The target was an NtrC family transcriptional regulator from Enterobacteriaceae.

Target sequence: MLSLLTPDLSNAERRLEMERSAMRFISALTMESIINHISVLNPQRILKEMEGVFNHLTSSLSLKPSRQVTLRFLIHCCCMVERIVINRKPLQMALESQPNLDARAFSVIKSAFLPIEDAYAIRLSDAEYFYIYELLYS

Starting minibinder sequence: GPSRPQRLYEAWFSRMTAIQFDLFDKLMALLLTSDGGPASPREFERLVRRNRRRFDRAIAAYLAAL

Predicted complex (target, then binder):
Amino acid sequence: MLSLLTPDLSNAERRLEMERSAMRFISALTMESIINHISVLNPQRILKEMEGVFNHLTSSLSLKPSRQVTLRFLIHCCCMVERIVINRKPLQMALESQPNLDARAFSVIKSAFLPIEDAYAIRLSDAEYFYIYELLYS
Amino acid sequence: GPSRPQRLYEAWFSRMTAIQFDLFDKLMALLLTSDGGPASPREFERLVRRNRRRFDRAIAAYLAAL
């Protein structure tokens, strides 16, 4: 049935499109629930902005992220920006030595968030950037 | 070690993530058994309503613990 409706799409391509749609829907539903309780952000705007940051990062770092990494990034970063805007305090974590840290990748991540920091008048700590780094390379 | 607010945040984030992955699996199962859409609007709406309640409970528990 679906091959007759979309004859140019393979089953793999159709499944990938469905997965992307499901991920966007779940992210929107999650943000809607958060906003009903503790949010000042526009959910469609912040999600679109974080999708833009994610696409830039995966392209710049030549990453092929799994479905799980994609969802965790979007959820984490939307909630992170929300939390910092509301509390003006980034999360603090004990940072251990990171001898295998890719300094270029870390710098790219920081650069990708500069427009977000400026737009929301916030600053992410190195701990927040390390968490994002760990998440992307998980 | 991490502060109480940090531990509460990380537990809450983990719980929210688990709900999202469970919802993703169930939503994909629904989409793959239908021709171009949900098997029925009632099944889709029930799935969404159930999981919205799970998100709301997780958020409420986090706020109450702060």

Every structure and every effect on binding described here was computed, not measured.

The first candidate changed L to F at position 23, in the binder's first helix, and was a better predicted binder. Leucine had rested against target I26, while phenylalanine also reached L29, which binder F55 ceased to touch. The ring probably covered this hydrophobic patch more fully. This design became the reference, the best so far, on which replacements were built and judged.

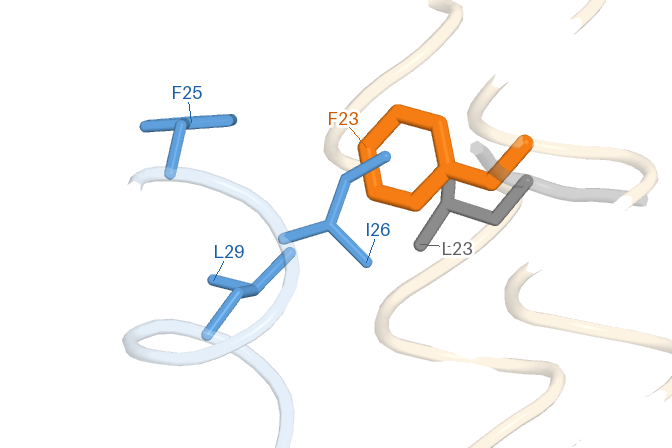
L to F at position 23 beside target F25, I26 and L29, with the old side chain gray, the new one orange and target residues blue. The close-ups each come from a single predicted structure, whose polar contacts are dashed; the discussion ignores those that don't recur across predictions.

Three replacements came together next: Q to V at position 20, R to V at position 52 and D to N at position 56. The modelled interaction became far weaker, and the binder could not be placed reliably. In the reference, Q20 had hydrogen-bonded to target T30. On the binder's second helix, R52 had formed a salt bridge with target E32, while D56 only grazed the surface. Valine's inability to form either polar link was a plausible cause, although no single replacement could be blamed. None of the three was kept.

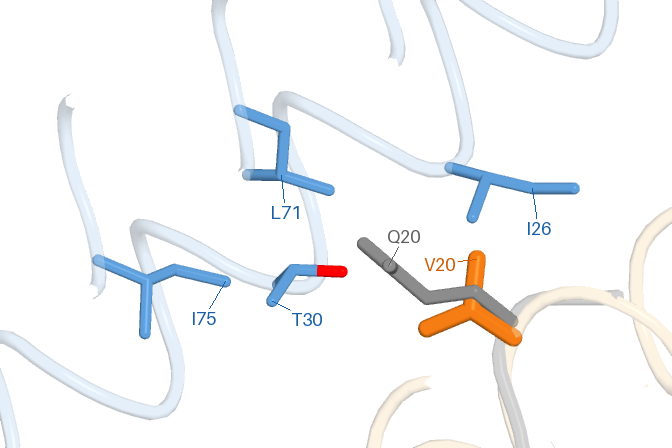
Q to V at position 20, laid onto the reference pose, with target I26, T30, L71 and I75.

Changing F to N at position 55, in the second helix, was predicted to impair binding. The ring's contact with target T30 gave way to a hydrogen bond with target S33, and binder N51 met target L29. These contacts did not explain the decline, and the reference stood.

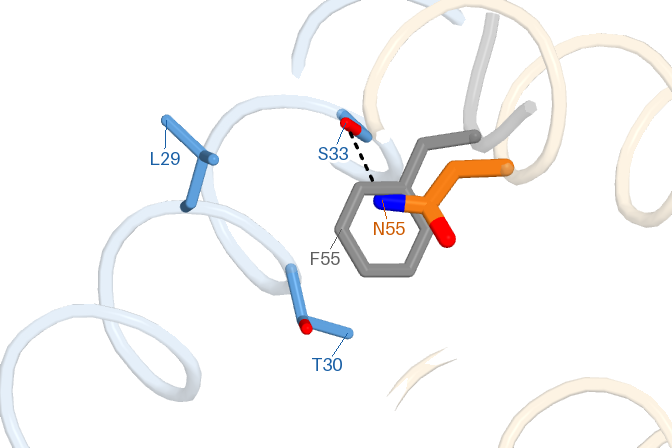
F to N at position 55, with target L29, T30 and S33.

With L to F at position 27, the candidate was far inferior by the score. This first-helix leucine had nestled against target A22 and I26, whereas phenylalanine yielded no trustworthy arrangement of the complex. Hydrophobic character alone was apparently insufficient, perhaps because the rigid ring needed more room.

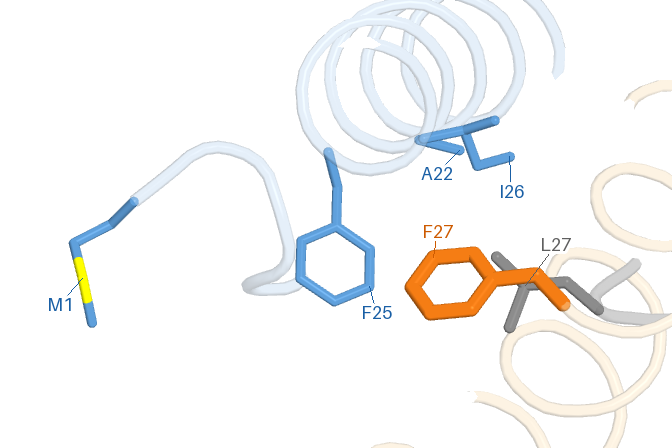
L to F at position 27, with target M1, A22, F25 and I26.

L to Q at position 27 gave a far poorer predicted binder, again without a dependable pose. Glutamine is closer to leucine in size, but would have brought a polar amide against nonpolar target A22 and I26. Together, the two results suggested that both shape and hydrophobicity mattered, and leucine stayed.

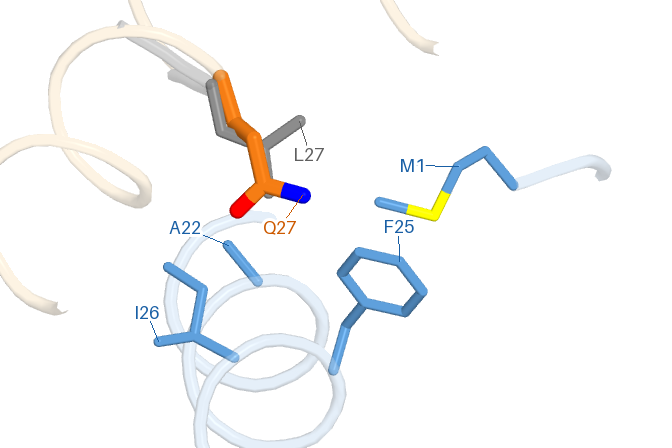
L to Q at position 27, laid onto the reference pose, with target M1, A22, F25 and I26.

The next candidate combined F to L at position 13, F to L at position 21 and P to R at position 41, and the modelled interaction grew far stronger. On the first helix, L13 kept the ring's contacts with target R72 and I75, while L21 added target R67 and L71 to Q68. Position 41, in the second helix, had no persistent target contact before or after. Elsewhere, binder Q6 hydrogen-bonded to the backbone of target A94, and binder E10 and T17 met target Y131 and Q68, respectively. The leucines may have let the helix settle closer, but individual contributions were unresolved. All three replacements were carried forward.

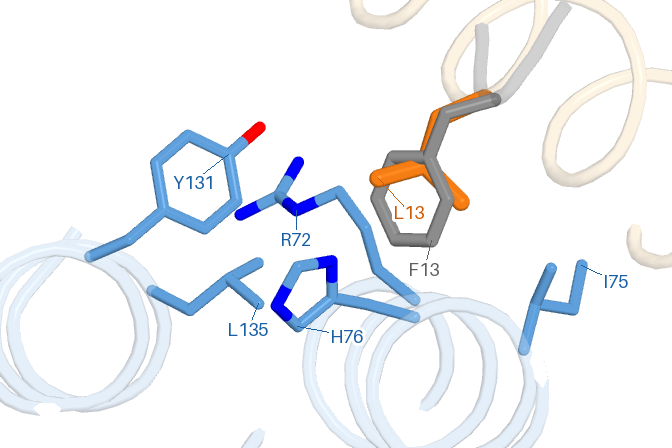
F to L at position 13, with target R72, I75, H76, Y131 and L135.

W to V at position 12, in the first helix, was expected to hurt binding. Tryptophan had spanned target I34, I75 and C79, whereas valine made no lasting contact and was presumably too short to bridge them. Binder M16 picked up target I75, but binder Q20 lost packing against target T30 and I75. Tryptophan was retained.

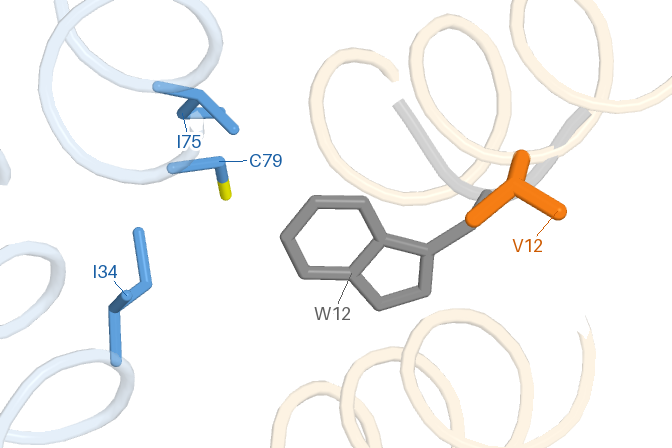
W to V at position 12, with target I34, I75 and C79.

Changing T to V at position 17, also in the first helix, was predicted to improve binding. Threonine had touched only target Q68; valine reached L71 and R72 as well. Binder S14 gained a hydrogen bond to target R72, though binder M28 and L31 lost contact with target R15 and L2. Exchanging a hydroxyl for a methyl probably suited the target's leucine and the hydrocarbon stretches of its polar neighbors. This candidate became the reference.

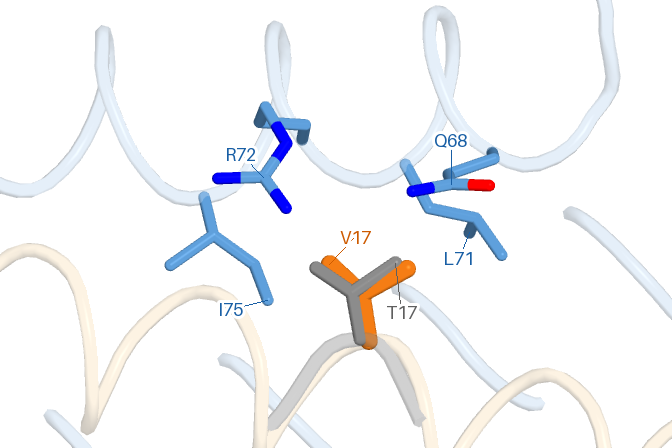
T to V at position 17, with target Q68, L71, R72 and I75.

After L to R at position 13, the modelled interaction was far weaker. Arginine still lay against target R72 and I75 and even hydrogen-bonded to Y131. However, binder S14 lost its bond to target R72, and binder Q20 lost packing against target T30 and L71. Placing a positive charge beside another arginine, in a partly hydrophobic site, likely cost more than the new bond repaid. Leucine remained.

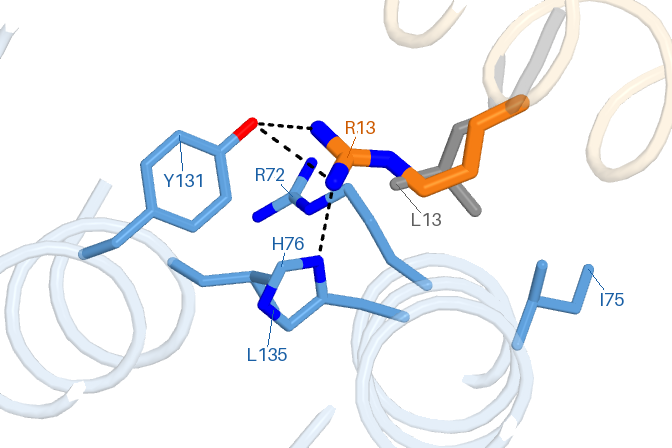
L to R at position 13, with target R72, I75, H76, Y131 and L135.

L to Y at position 32, near the end of the first helix, left predicted binding about the same. Leucine had touched target R15 and M18, and tyrosine kept only M18. This edge of the interface seemed tolerant of a larger side chain, but the replacement was not adopted.

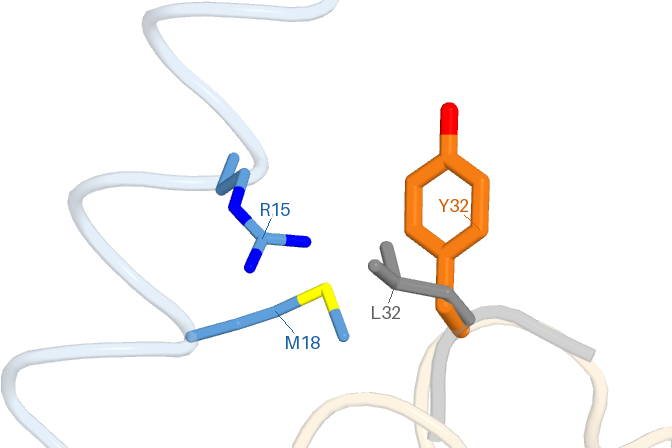
L to Y at position 32, with target R15 and M18.

L to F at position 21 restored the starting residue and was inferior by the score. The ring kept target R67 and Q68 but lost L71, while binder V17 parted from target Q68. Isolated in this way, position 21 favored leucine, possibly because its branched tip fitted better against target L71. The reference was unchanged.

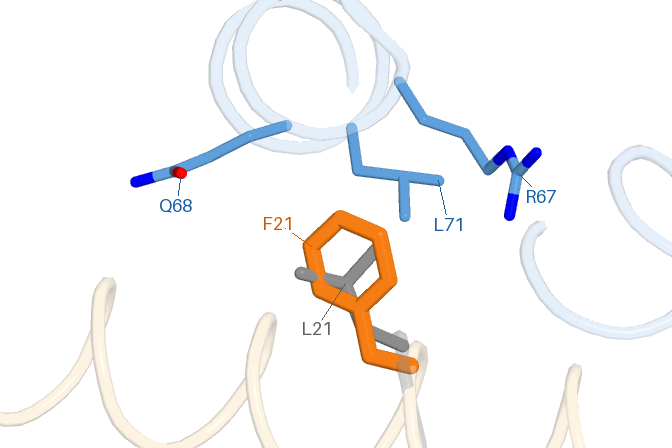
L to F at position 21, with target R67, Q68 and L71.

A candidate joining Q to W at position 20, L to I at position 27 and F to N at position 55 was a far poorer predicted binder. W20 traded the hydrogen bond with target T30 for one with S27, gaining target M23 but losing I75. I27 held target I26 but not A22, and N55 touched target S33 instead of T30. Binder R52 also left target L29. Bulk at position 20 or altered branching at 27 may have disturbed the fit, but the effects could not be separated, and the combination was dropped.

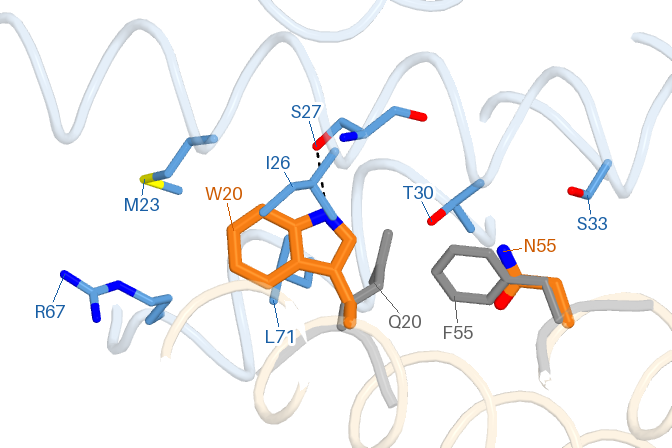
Q to W at position 20 and F to N at position 55, with target M23, I26, S27, T30, S33, R67 and L71.

Made alone on the current reference, F to N at position 55 was superior by the score. Asparagine again exchanged contact with target T30 for a hydrogen bond to S33, and binder N51 again met target L29. Binder F23 now reached target F25, while binder S14 and L32 lost their links to target R72 and R15. The same replacement had been predicted to hurt before positions 13, 17, 21 and 41 changed, so its value apparently depended on the surrounding design; the similar local contacts did not explain the reversal. N55 was carried forward.

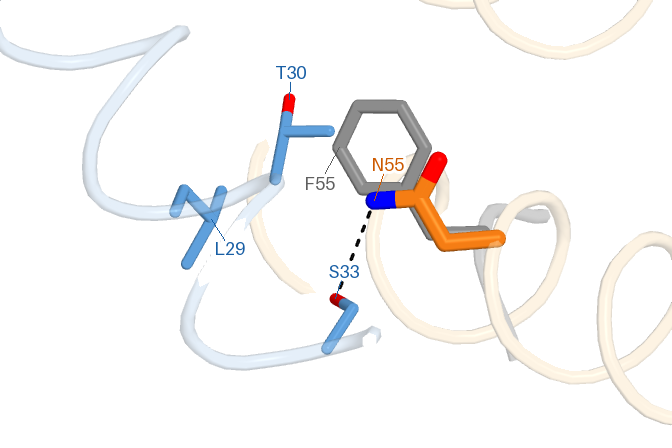
F to N at position 55, with target L29, T30 and S33.

N to H at position 55 weakened the modelled interaction. Histidine touched target T30 and S33, with its hydrogen bond going to T30, while binder N51 and R52 both lost target L29. The ring may have held this stretch of helix away from the target, and asparagine was kept.

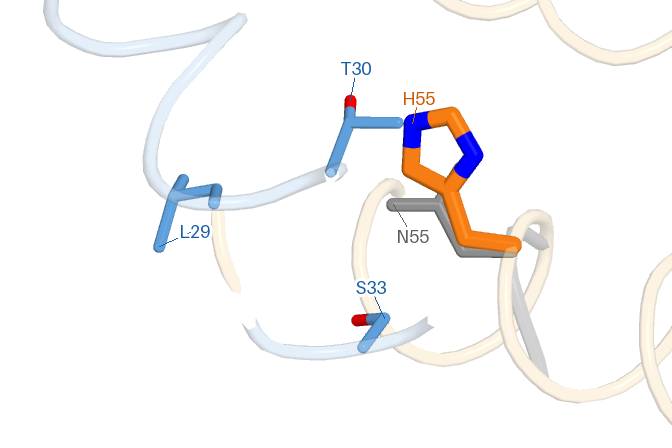
N to H at position 55, with target L29, T30 and S33.

With E to I at position 10, early in the first helix, predicted binding hardly changed. Isoleucine gave up the hydrogen bond to target Y131 but lay against both Y131 and M93. Binder Q6 bonded to the backbone of target Q92, and binder L13 reached target H76. These gains seemingly offset the lost bond, and glutamate stayed.

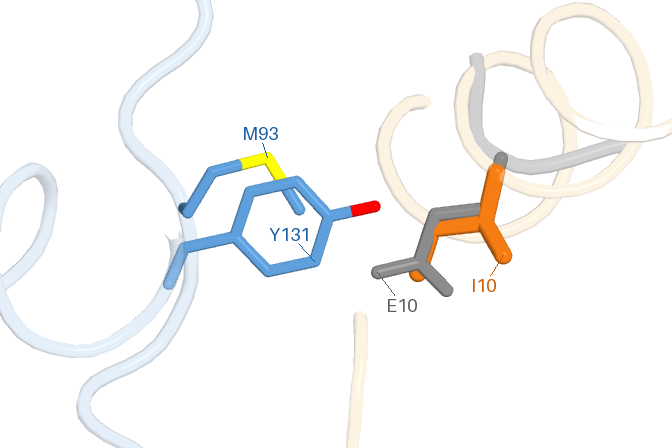
E to I at position 10, with target M93 and Y131.

D to Q at position 56, in the second helix, was expected neither to help nor to hurt. Aspartate had only brushed target S33 and H37, and glutamine found no regular partner, suggesting a marginal position. Binder S14 regained its bond to target R72, while binder I59 lost target H37. The reference stood.

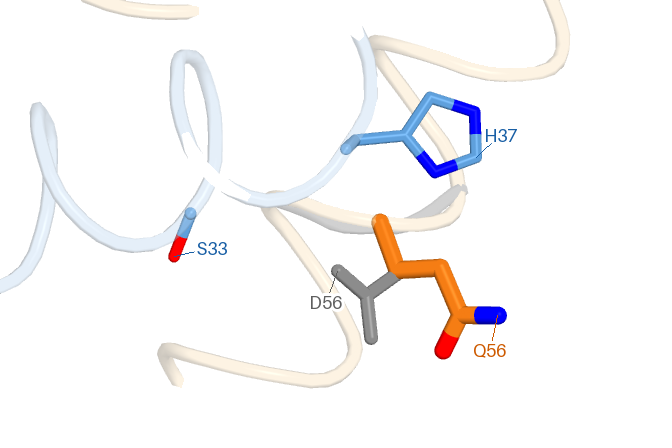
D to Q at position 56, with target S33 and H37.

The best design overall carried L13, V17, L21, F23, R41 and N55. It was a far better predicted binder than the start, with a confidently modelled interface.

Its sequence: GPSRPQRLYEAWLSRMVAIQLDFFDKLMALLLTSDGGPASRREFERLVRRNRRRNDRAIAAYLAAL

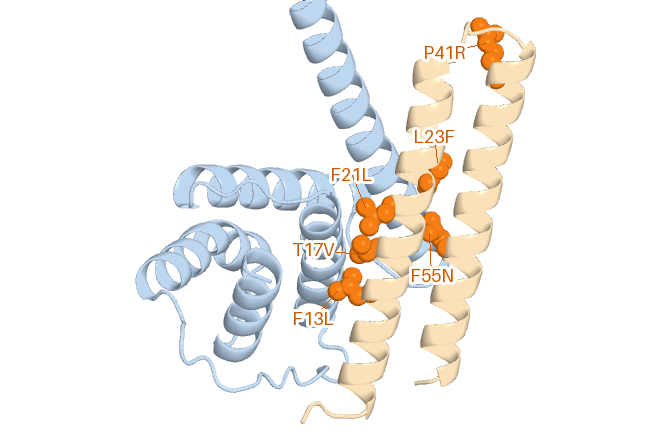
The whole final complex, with the target pale blue, the binder pale orange and side chains that differ from the start as orange spheres.

The predictions favored a largely hydrophobic binding face on the first helix, with side chains sized to each site. Aromatic rings suited binder position 12, across target I34, I75 and C79, and position 23, over target F25, I26 and L29. Aliphatic residues suited positions 17 and 21, beside target L71, and position 27, against target A22 and I26. Leucine also served at 13, though its advantage over phenylalanine was never isolated. Binder F24, M28, L31, F44, V48, I59 and L63 extended the nonpolar surface but were not varied.

The favored polar pairings joined binder Q20 to target T30, binder R52 to target E32 and, in the later background only, binder N55 to target S33. Positions 10, 32 and 56 tolerated the single replacements tried. The predictions argued against a small residue at 12, arginine at 13, phenylalanine at 21, a ring or amide at 27, histidine at 55, and the combinations that removed Q20.